The target is an SRPBCC family protein from Acinetobacter.

Target sequence: MIKTCRASTFIPAPIEQVFDVFTDYKTYRLLSGVKSTRVLQVGQSDQSYSLGTIRELDLRFGVFHEQVMDVNYPHYWDYKFIKWPLSLTHIGGRMSFKSVTGGTQMTWESTIEMKGKVSFTLPLIAWISGYGLKLMSLQMKKIIVKKAR

Starting minibinder sequence: DKKLDKVLKKIDKLYMKLAMQGYKLEKGLQNGEEESPEFIELFEKAGLAGKSDKDFVKYLLKEPKKVHKEAKKLLKDFPDYKKDFNVEVDQN

Modelled complex:
């Protein structure tokens, strides 16, 4: 079974600012449940969001290694967890950014796979994961809005 | 600002407890641990002895719905955040 969770959030800021905040691994240090972050492997440029970059996020839940899989600045950013504490398969994730009236619509998607007879639990896991993405998005929104005051 | 920070942290803690429950279920089921004390406890708490997998799913959805309702209550003073507090789950 394969499920995609999606969190879409309106942020009253220009698209480049929203992209830069959401893709900066150092911003995640300000979020609840994030112990530390660092770059493990430099990608195509010195920008940490650049294609091929591998980043470590040390979360309360465990250690994640995310690899940047594709970038179309400032429109989307694709990643994949190449190491994580879960037993299920991470297929990929995408942050998408669209200019709209008054700001930016940010959509965060993550696709997960579970095989076998126990895959009937995946809808619940995806729903919980979707709210994880939403809560990170709302915390990032708060950071962006605070800077704009 | 500080009030919004506290509210978001409270909601994050509520969802983290759900995430830990989901992680334990996922890990136990993937590892073939259906006889594990944690998995058996989930069934016993649900009162699902002799019930269908559909009834088990209904039980598992009850707690997330409660957490979601509580999170929306906590956001009552922040309507812009409250109206955006939703997610989608698609089938592939």
């Amino acid at each position: 079974m394969i499920k995609t969770c999606r969190a879409s959030t309106f942020i009253p800021a220009p698209i480049e600012q929203v992209f830069d905040v959401f893709t900066d691994y150092k911003t995640y240090r300000l979020l609840s449940g994030v112990k530390s972050t660092r770059v493990l492997q430099v990608g195509q440029s010195d920008q940490s969001y650049s294609l091929g970059t591998i980043r470590e996020l040390d979360l309360r839940f465990g250690v994640f290694h995310e690899q940047v899989m594709d970038v179309n600045y400032p429109h989307y950013w694709d990643y994949k967890f190449i190491k994580w504490p879960l037993s299920l398969t991470h297929i990929g994730g995408r942050m998408s950014f669209k200019s709209v009236t008054g700001g930016t619509q940010m959509t965060w998607e993550s696709t997960i796979e579970m095989k076998g007879k126990v895959s009937f639990t995946l809808p619940l896991i995806a729903w919980i994961s979707g709210y994880g993405l939403k809560l990170m998005s709302l915390q990032m929104k708060k950071i962006i809005v605070k800077k704009a005051r | 600002d500080k009030k919004l920070d506290k509210v978001l942290k409270k909601i994050d803690k509520l969802y983290m407890k759900l995430a830990m429950q989901g992680y334990k279920l996922e890990k136990g089921l993937q590892n073939g641990e259906e006889e594990s004390p944690e998995f058996i406890e989930l069934f016993e708490k649900a009162g699902l002895a002799g019930k269908s997998d559909k009834d088990f799913v209904k039980y598992l959805l009850k707690e997330p719905k409660k957490v979601h309702k509580e999170a929306k209550k906590l956001l009552k003073d922040f309507p812009d955040y409250k109206k955006d507090f939703n997610v989608e789950v698609d089938q592939n």

The structures here are modeled, and every effect on binding is predicted from them rather than measured.

With tyrosine in place of Asn86 and lysine in place of Asn92 in the binder, predicted binding holds. Loop position 86 only grazes the target's Tyr131 and Lys134 with either side chain. At the binder's C terminus, Asn92 rests on target Ile2 and hydrogen bonds to Thr4, whereas lysine merely brushes them. Those terminal contacts appear to count for little, and the starting design remains the parent sequence.

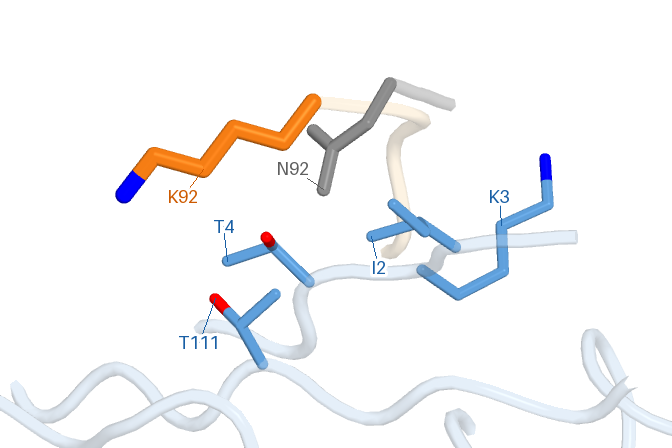
Lysine (orange) in place of the binder's Asn92 (gray), with target Ile2, Lys3, Thr4 and Thr111 in blue. Throughout, dashed lines are the polar contacts of just the one model drawn; the description keeps to bonds found in a majority of the models.

Bearing leucine in place of both Tyr81 and Asp84, the binder is predicted to bind far less strongly. In the parent sequence, Tyr81 of helix 4 lies against target Leu138 and Lys141. Its neighbor Asp84 forms a salt bridge with that lysine and hydrogen bonds to target Lys134 and the Phe10 backbone. The variant cannot be placed reliably on the target, so its contacts are unknown. Lost aromatic packing, lost polar pairing or both could be responsible, and neither swap is kept.

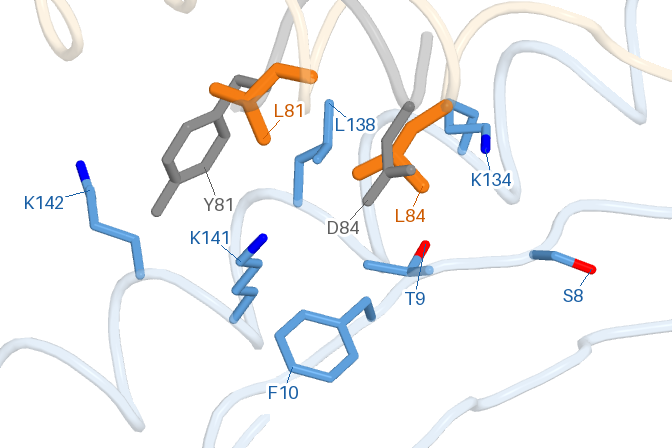
Leucine in place of both Tyr81 and Asp84, with target Phe10, Lys134, Leu138 and Lys141.

Aspartate in place of Glu88 yields a binder predicted to match the parent sequence. This residue lies in the binder's strand and meets target Arg6 through both a backbone hydrogen bond and a salt bridge. The shorter aspartate keeps only the backbone bond, which suggests that the charge pair is dispensable. Glu88 stays.

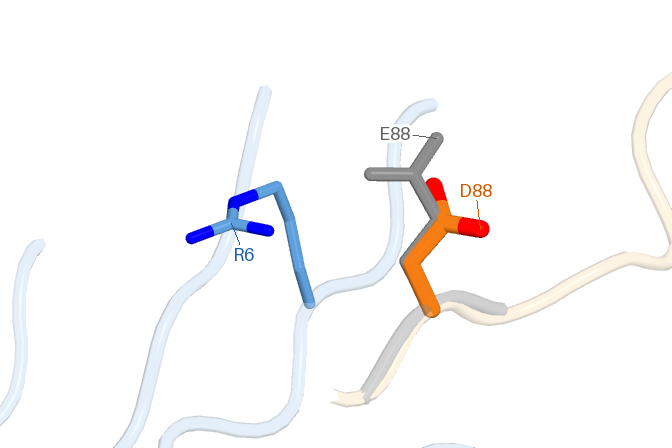
Aspartate in place of Glu88, beside target Arg6.

Once proline stands in place of Asp53, binding is expected to increase. The aspartate, in helix 3, has no lasting contact with the target, while proline lays its nonpolar ring against target Phe120. Other contacts shift too: the binder's Leu29 reaches Phe120 as its Phe56 leaves, and its Tyr15 gains target Ile128 and Gly132. A better nonpolar fit around Phe120 is a plausible cause, although the wider adjustment may contribute. Pro53 enters the parent sequence.

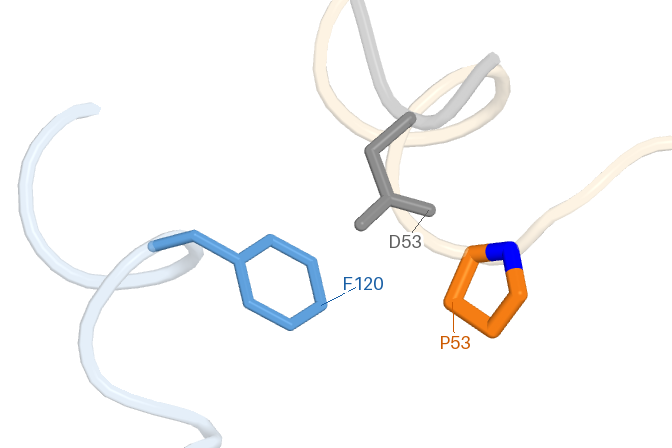
Proline in place of Asp53 near target Phe120, with the earlier binder superimposed on the new pose.

Modeled binding with phenylalanine in place of Asp90 holds steady. This strand residue keeps its backbone hydrogen bond to target Thr4, and trades a salt bridge with target Arg6 for ring packing against Thr4 and Arg6. The two kinds of contact may be of similar worth, or the backbone pairing may matter more than either. The swap is not carried forward.

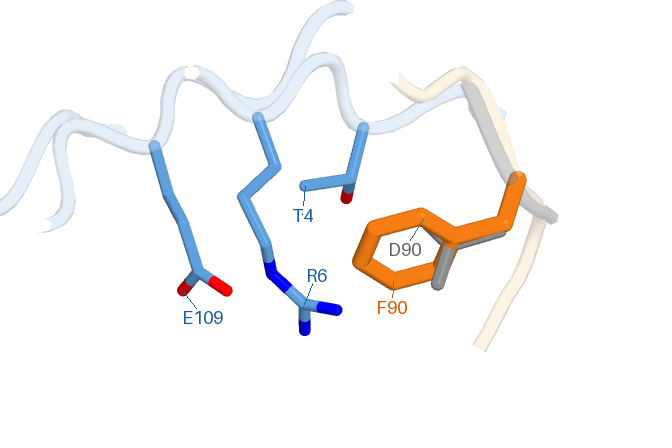
Phenylalanine in place of Asp90, with target Thr4, Arg6 and Glu109.

Carrying isoleucine in place of Leu18 and valine in place of Glu26, both in helix 1, the binder is predicted to bind more strongly. Isoleucine makes lighter contact with target Ile128 than leucine does. Glu26 holds a charge against the target's nonpolar Met114 and Ile125, whereas valine settles among Leu86, Thr121 and Ile125. Removing a carboxylate from this greasy patch is a reasonable explanation, but the step does not separate the swaps. Both join the parent sequence.

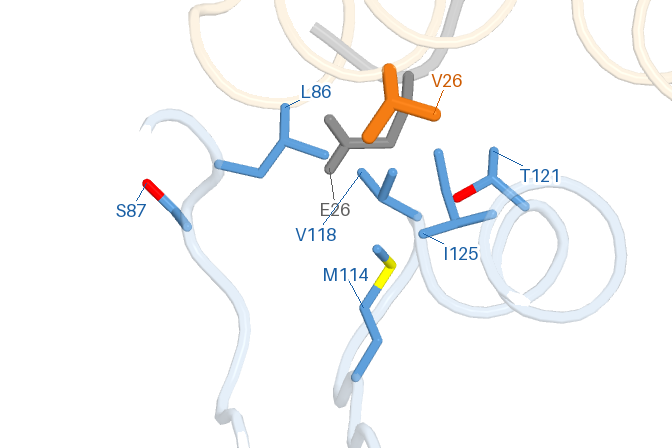
Valine in place of Glu26, with target Leu86, Met114, Thr121 and Ile125.

Leucine in place of Tyr23, together with methionine in place of Leu61, yields a binder of equivalent predicted strength. In helix 1, Leu23 retains the tyrosine's contacts with target Phe61 and Leu86 but falls short of Pro85. In helix 3, the longer methionine extends beyond target Leu124 to Pro123 and Trp127. Both sites stay hydrophobic, which may explain the tolerance. The parent sequence is unchanged.

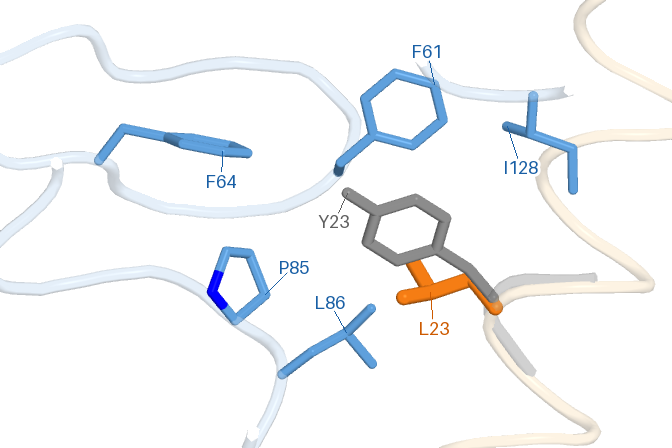
Leucine in place of Tyr23, with target Phe61, Pro85, Leu86 and Ile128.

With leucine in place of Pro64, binding is expected to rise above that of the parent sequence. The proline, in helix 3, only skims target Tyr131. Leucine reaches target Trp127 and Ile128, while the binder's Leu61 also gains Trp127 and its Tyr15 adds a hydrogen bond to the backbone of target Gly132. A longer nonpolar side chain probably fills this space better, and restoring a backbone amide hydrogen may suit the helix. Leu64 is carried forward.

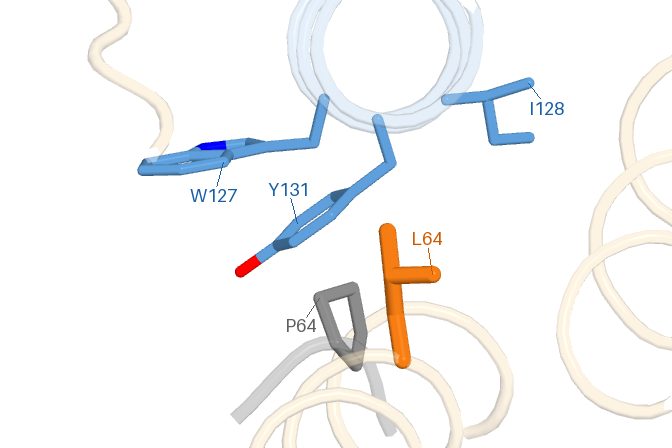
Leucine in place of Pro64, with target Trp127, Ile128 and Tyr131.

Predicted binding with asparagine in place of Asp12 is about the same. The two side chains are nearly identical in shape, and each rests against target Ser32 from helix 1. The negative charge seems unnecessary for this contact, and the parent sequence keeps Asp12.

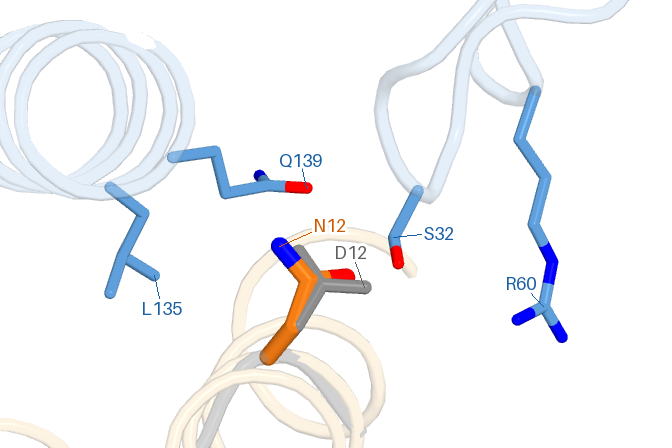
Asparagine in place of Asp12, with target Ser32, Arg60, Leu135 and Gln139.

Bearing asparagine in place of Asp84, the binder has essentially unchanged computed affinity. The amide preserves the hydrogen bond to the backbone of target Phe10, and the residue's own backbone still bonds to target Lys134. The salt bridge to target Lys141 passes to the binder's Asp80. Loss of this charge alone is therefore unlikely to explain the large drop with leucines at 81 and 84. Asp84 is retained.

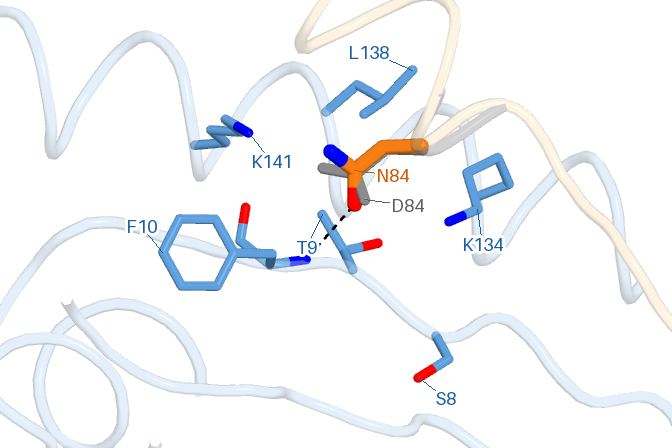
Asparagine in place of Asp84, with target Thr9, Phe10, Lys134 and Lys141.

Methionine in place of Leu64 and serine in place of Glu88 yield a binder modeled as equal to the parent sequence. Methionine stays on target Ile128 and exchanges Trp127 for Tyr131, consistent with a site that accepts different sizable nonpolar groups. Serine, like aspartate before it, gives up the salt bridge to target Arg6 while keeping the backbone bond. Neither swap is adopted.

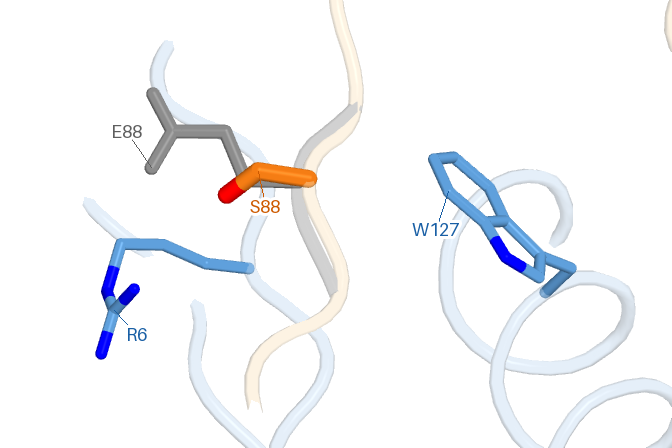
Serine in place of Glu88, with target Arg6 and Trp127.

Once the binder has glutamine in place of Lys9 and tryptophan in place of Asn92, binding is expected to stay level. Position 9 in helix 1 scarcely meets target Ser32 in either form. Tryptophan spreads over target Ile2, Lys3 and Thr4, keeps the hydrogen bond to Thr4 and adds backbone pairing with Ile2. The richer contacts do not explain the flat result, though a chain end may be too exposed to profit from them. The parent sequence stands.

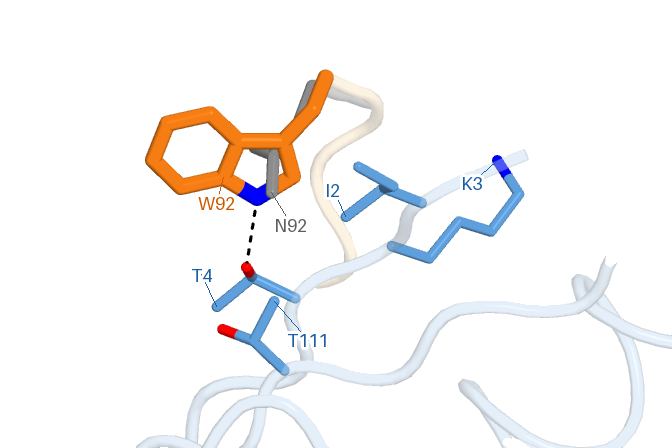
Tryptophan in place of Asn92, with target Ile2, Lys3, Thr4 and Thr111.

With valine in place of Tyr23 and phenylalanine in place of Leu25, predicted binding holds. The tyrosine spans target Phe61, Pro85, Leu86 and Ile128, of which valine reaches only Phe61. Farther along helix 1, phenylalanine turns a glancing contact with target Leu124 into close packing. The gain may offset the loss, or neither may matter much. This step leaves the parent sequence as it is.

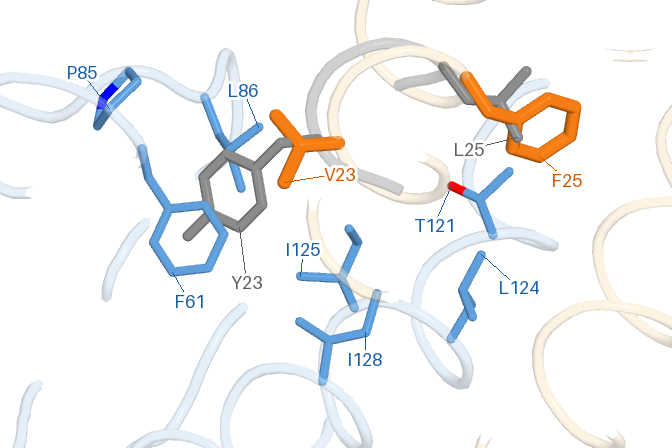
Valine in place of Tyr23 and phenylalanine in place of Leu25, with target Phe61, Pro85, Leu86, Leu124 and Ile128.

Carrying leucine in place of Val89, the binder is predicted to bind with unchanged strength. From the strand, both side chains touch target Cys5, Ala126 and Trp127, although leucine loses Lys3. This nonpolar site appears to have room for an extra carbon without rewarding it, and Val89 remains.

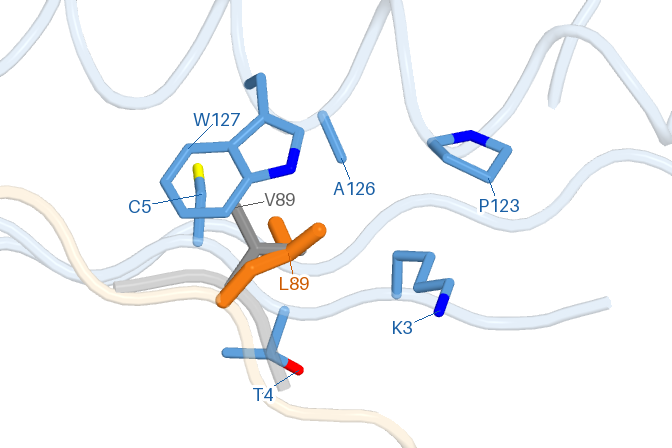
Leucine in place of Val89, with target Lys3, Cys5, Ala126 and Trp127.

Lysine in place of Met20 yields a binder whose predicted affinity matches the parent sequence. Methionine, in helix 1, leans on target Arg60 and Phe61. Lysine loses Phe61 and sets a positive charge close to the arginine. The contacts alone would suggest a penalty, but solvent may screen the charges at the tips of these flexible side chains. The swap is set aside.

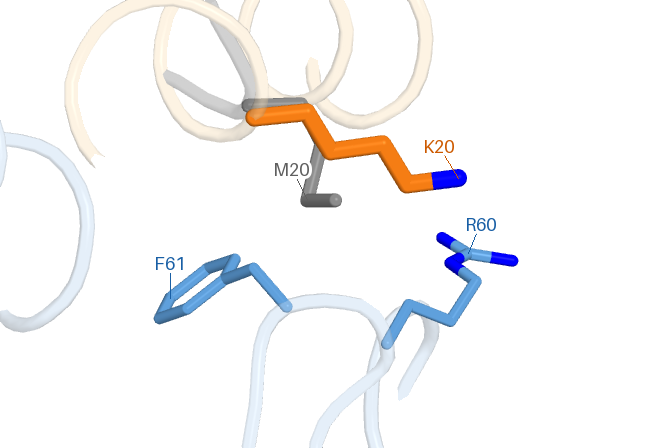
Lysine in place of Met20, with target Arg60 and Phe61.

With alanine in place of both Asp5 and Val26, binding is expected to stay level with the parent sequence. Early in helix 1, Ala5 replaces a salt bridge to target Lys142 with simple packing. Ala26 keeps target Ile125 but loses Leu86 and Thr121, while the binder's Leu29 regains target Phe120. This fits the idea that being nonpolar matters more than size at position 26, though the paired swaps leave that uncertain. Neither is kept.

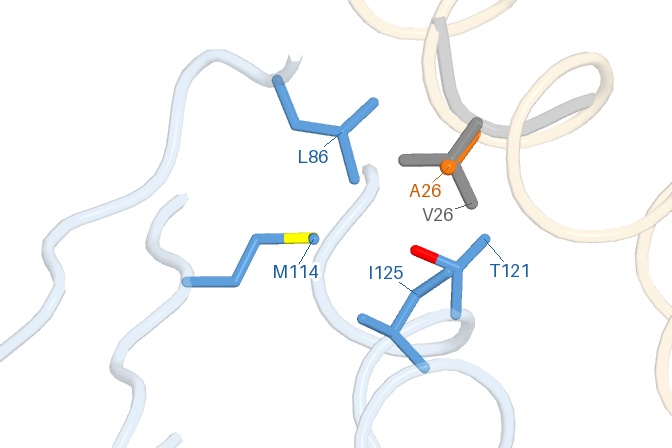
Alanine in place of Val26, with target Leu86, Met114, Thr121 and Ile125.

The best design overall carries Ile18, Val26, Pro53 and Leu64, and is predicted to bind far more strongly than the starting design.

Final sequence: DKKLDKVLKKIDKLYMKIAMQGYKLVKGLQNGEEESPEFIELFEKAGLAGKSPKDFVKYLLKELKKVHKEAKKLLKDFPDYKKDFNVEVDQN

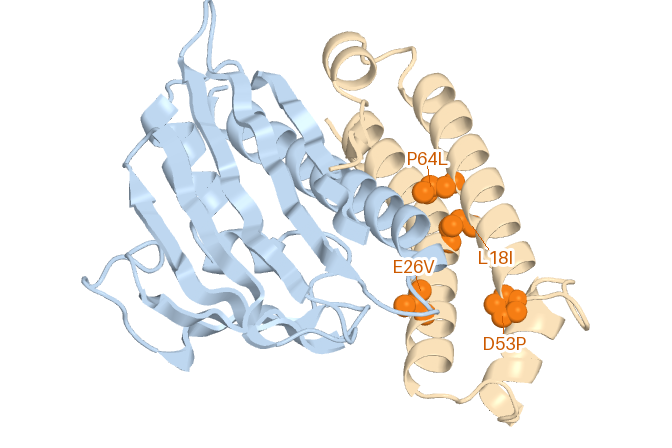
The final complex, with the target in pale blue, the binder in pale orange and the side chains that differ from the start as orange spheres.

The predictions favor a binder that covers the target's hydrophobic stretch from Phe120 to Tyr131 with nonpolar side chains: proline at 53 against Phe120, leucine or methionine at 64 against Ile128, and a small residue such as valine or alanine at 26 against Ile125. The binder's Tyr15, Val57, His68, Phe85 and Val87 also line the modeled interface, though no step tests them. In helix 4, the predictions favor keeping Tyr81 together with a hydrogen bonding aspartate or asparagine at 84. Along the strand, backbone pairing from positions 88 and 90 to target Arg6 and Thr4 persists with varied side chains, and valine or leucine suits position 89.

The choices to avoid appear to be leucines at both 81 and 84, proline at 64, and acidic residues at 53 and probably 26. Individual salt bridges at the margins and extra packing at the C terminus make little predicted difference.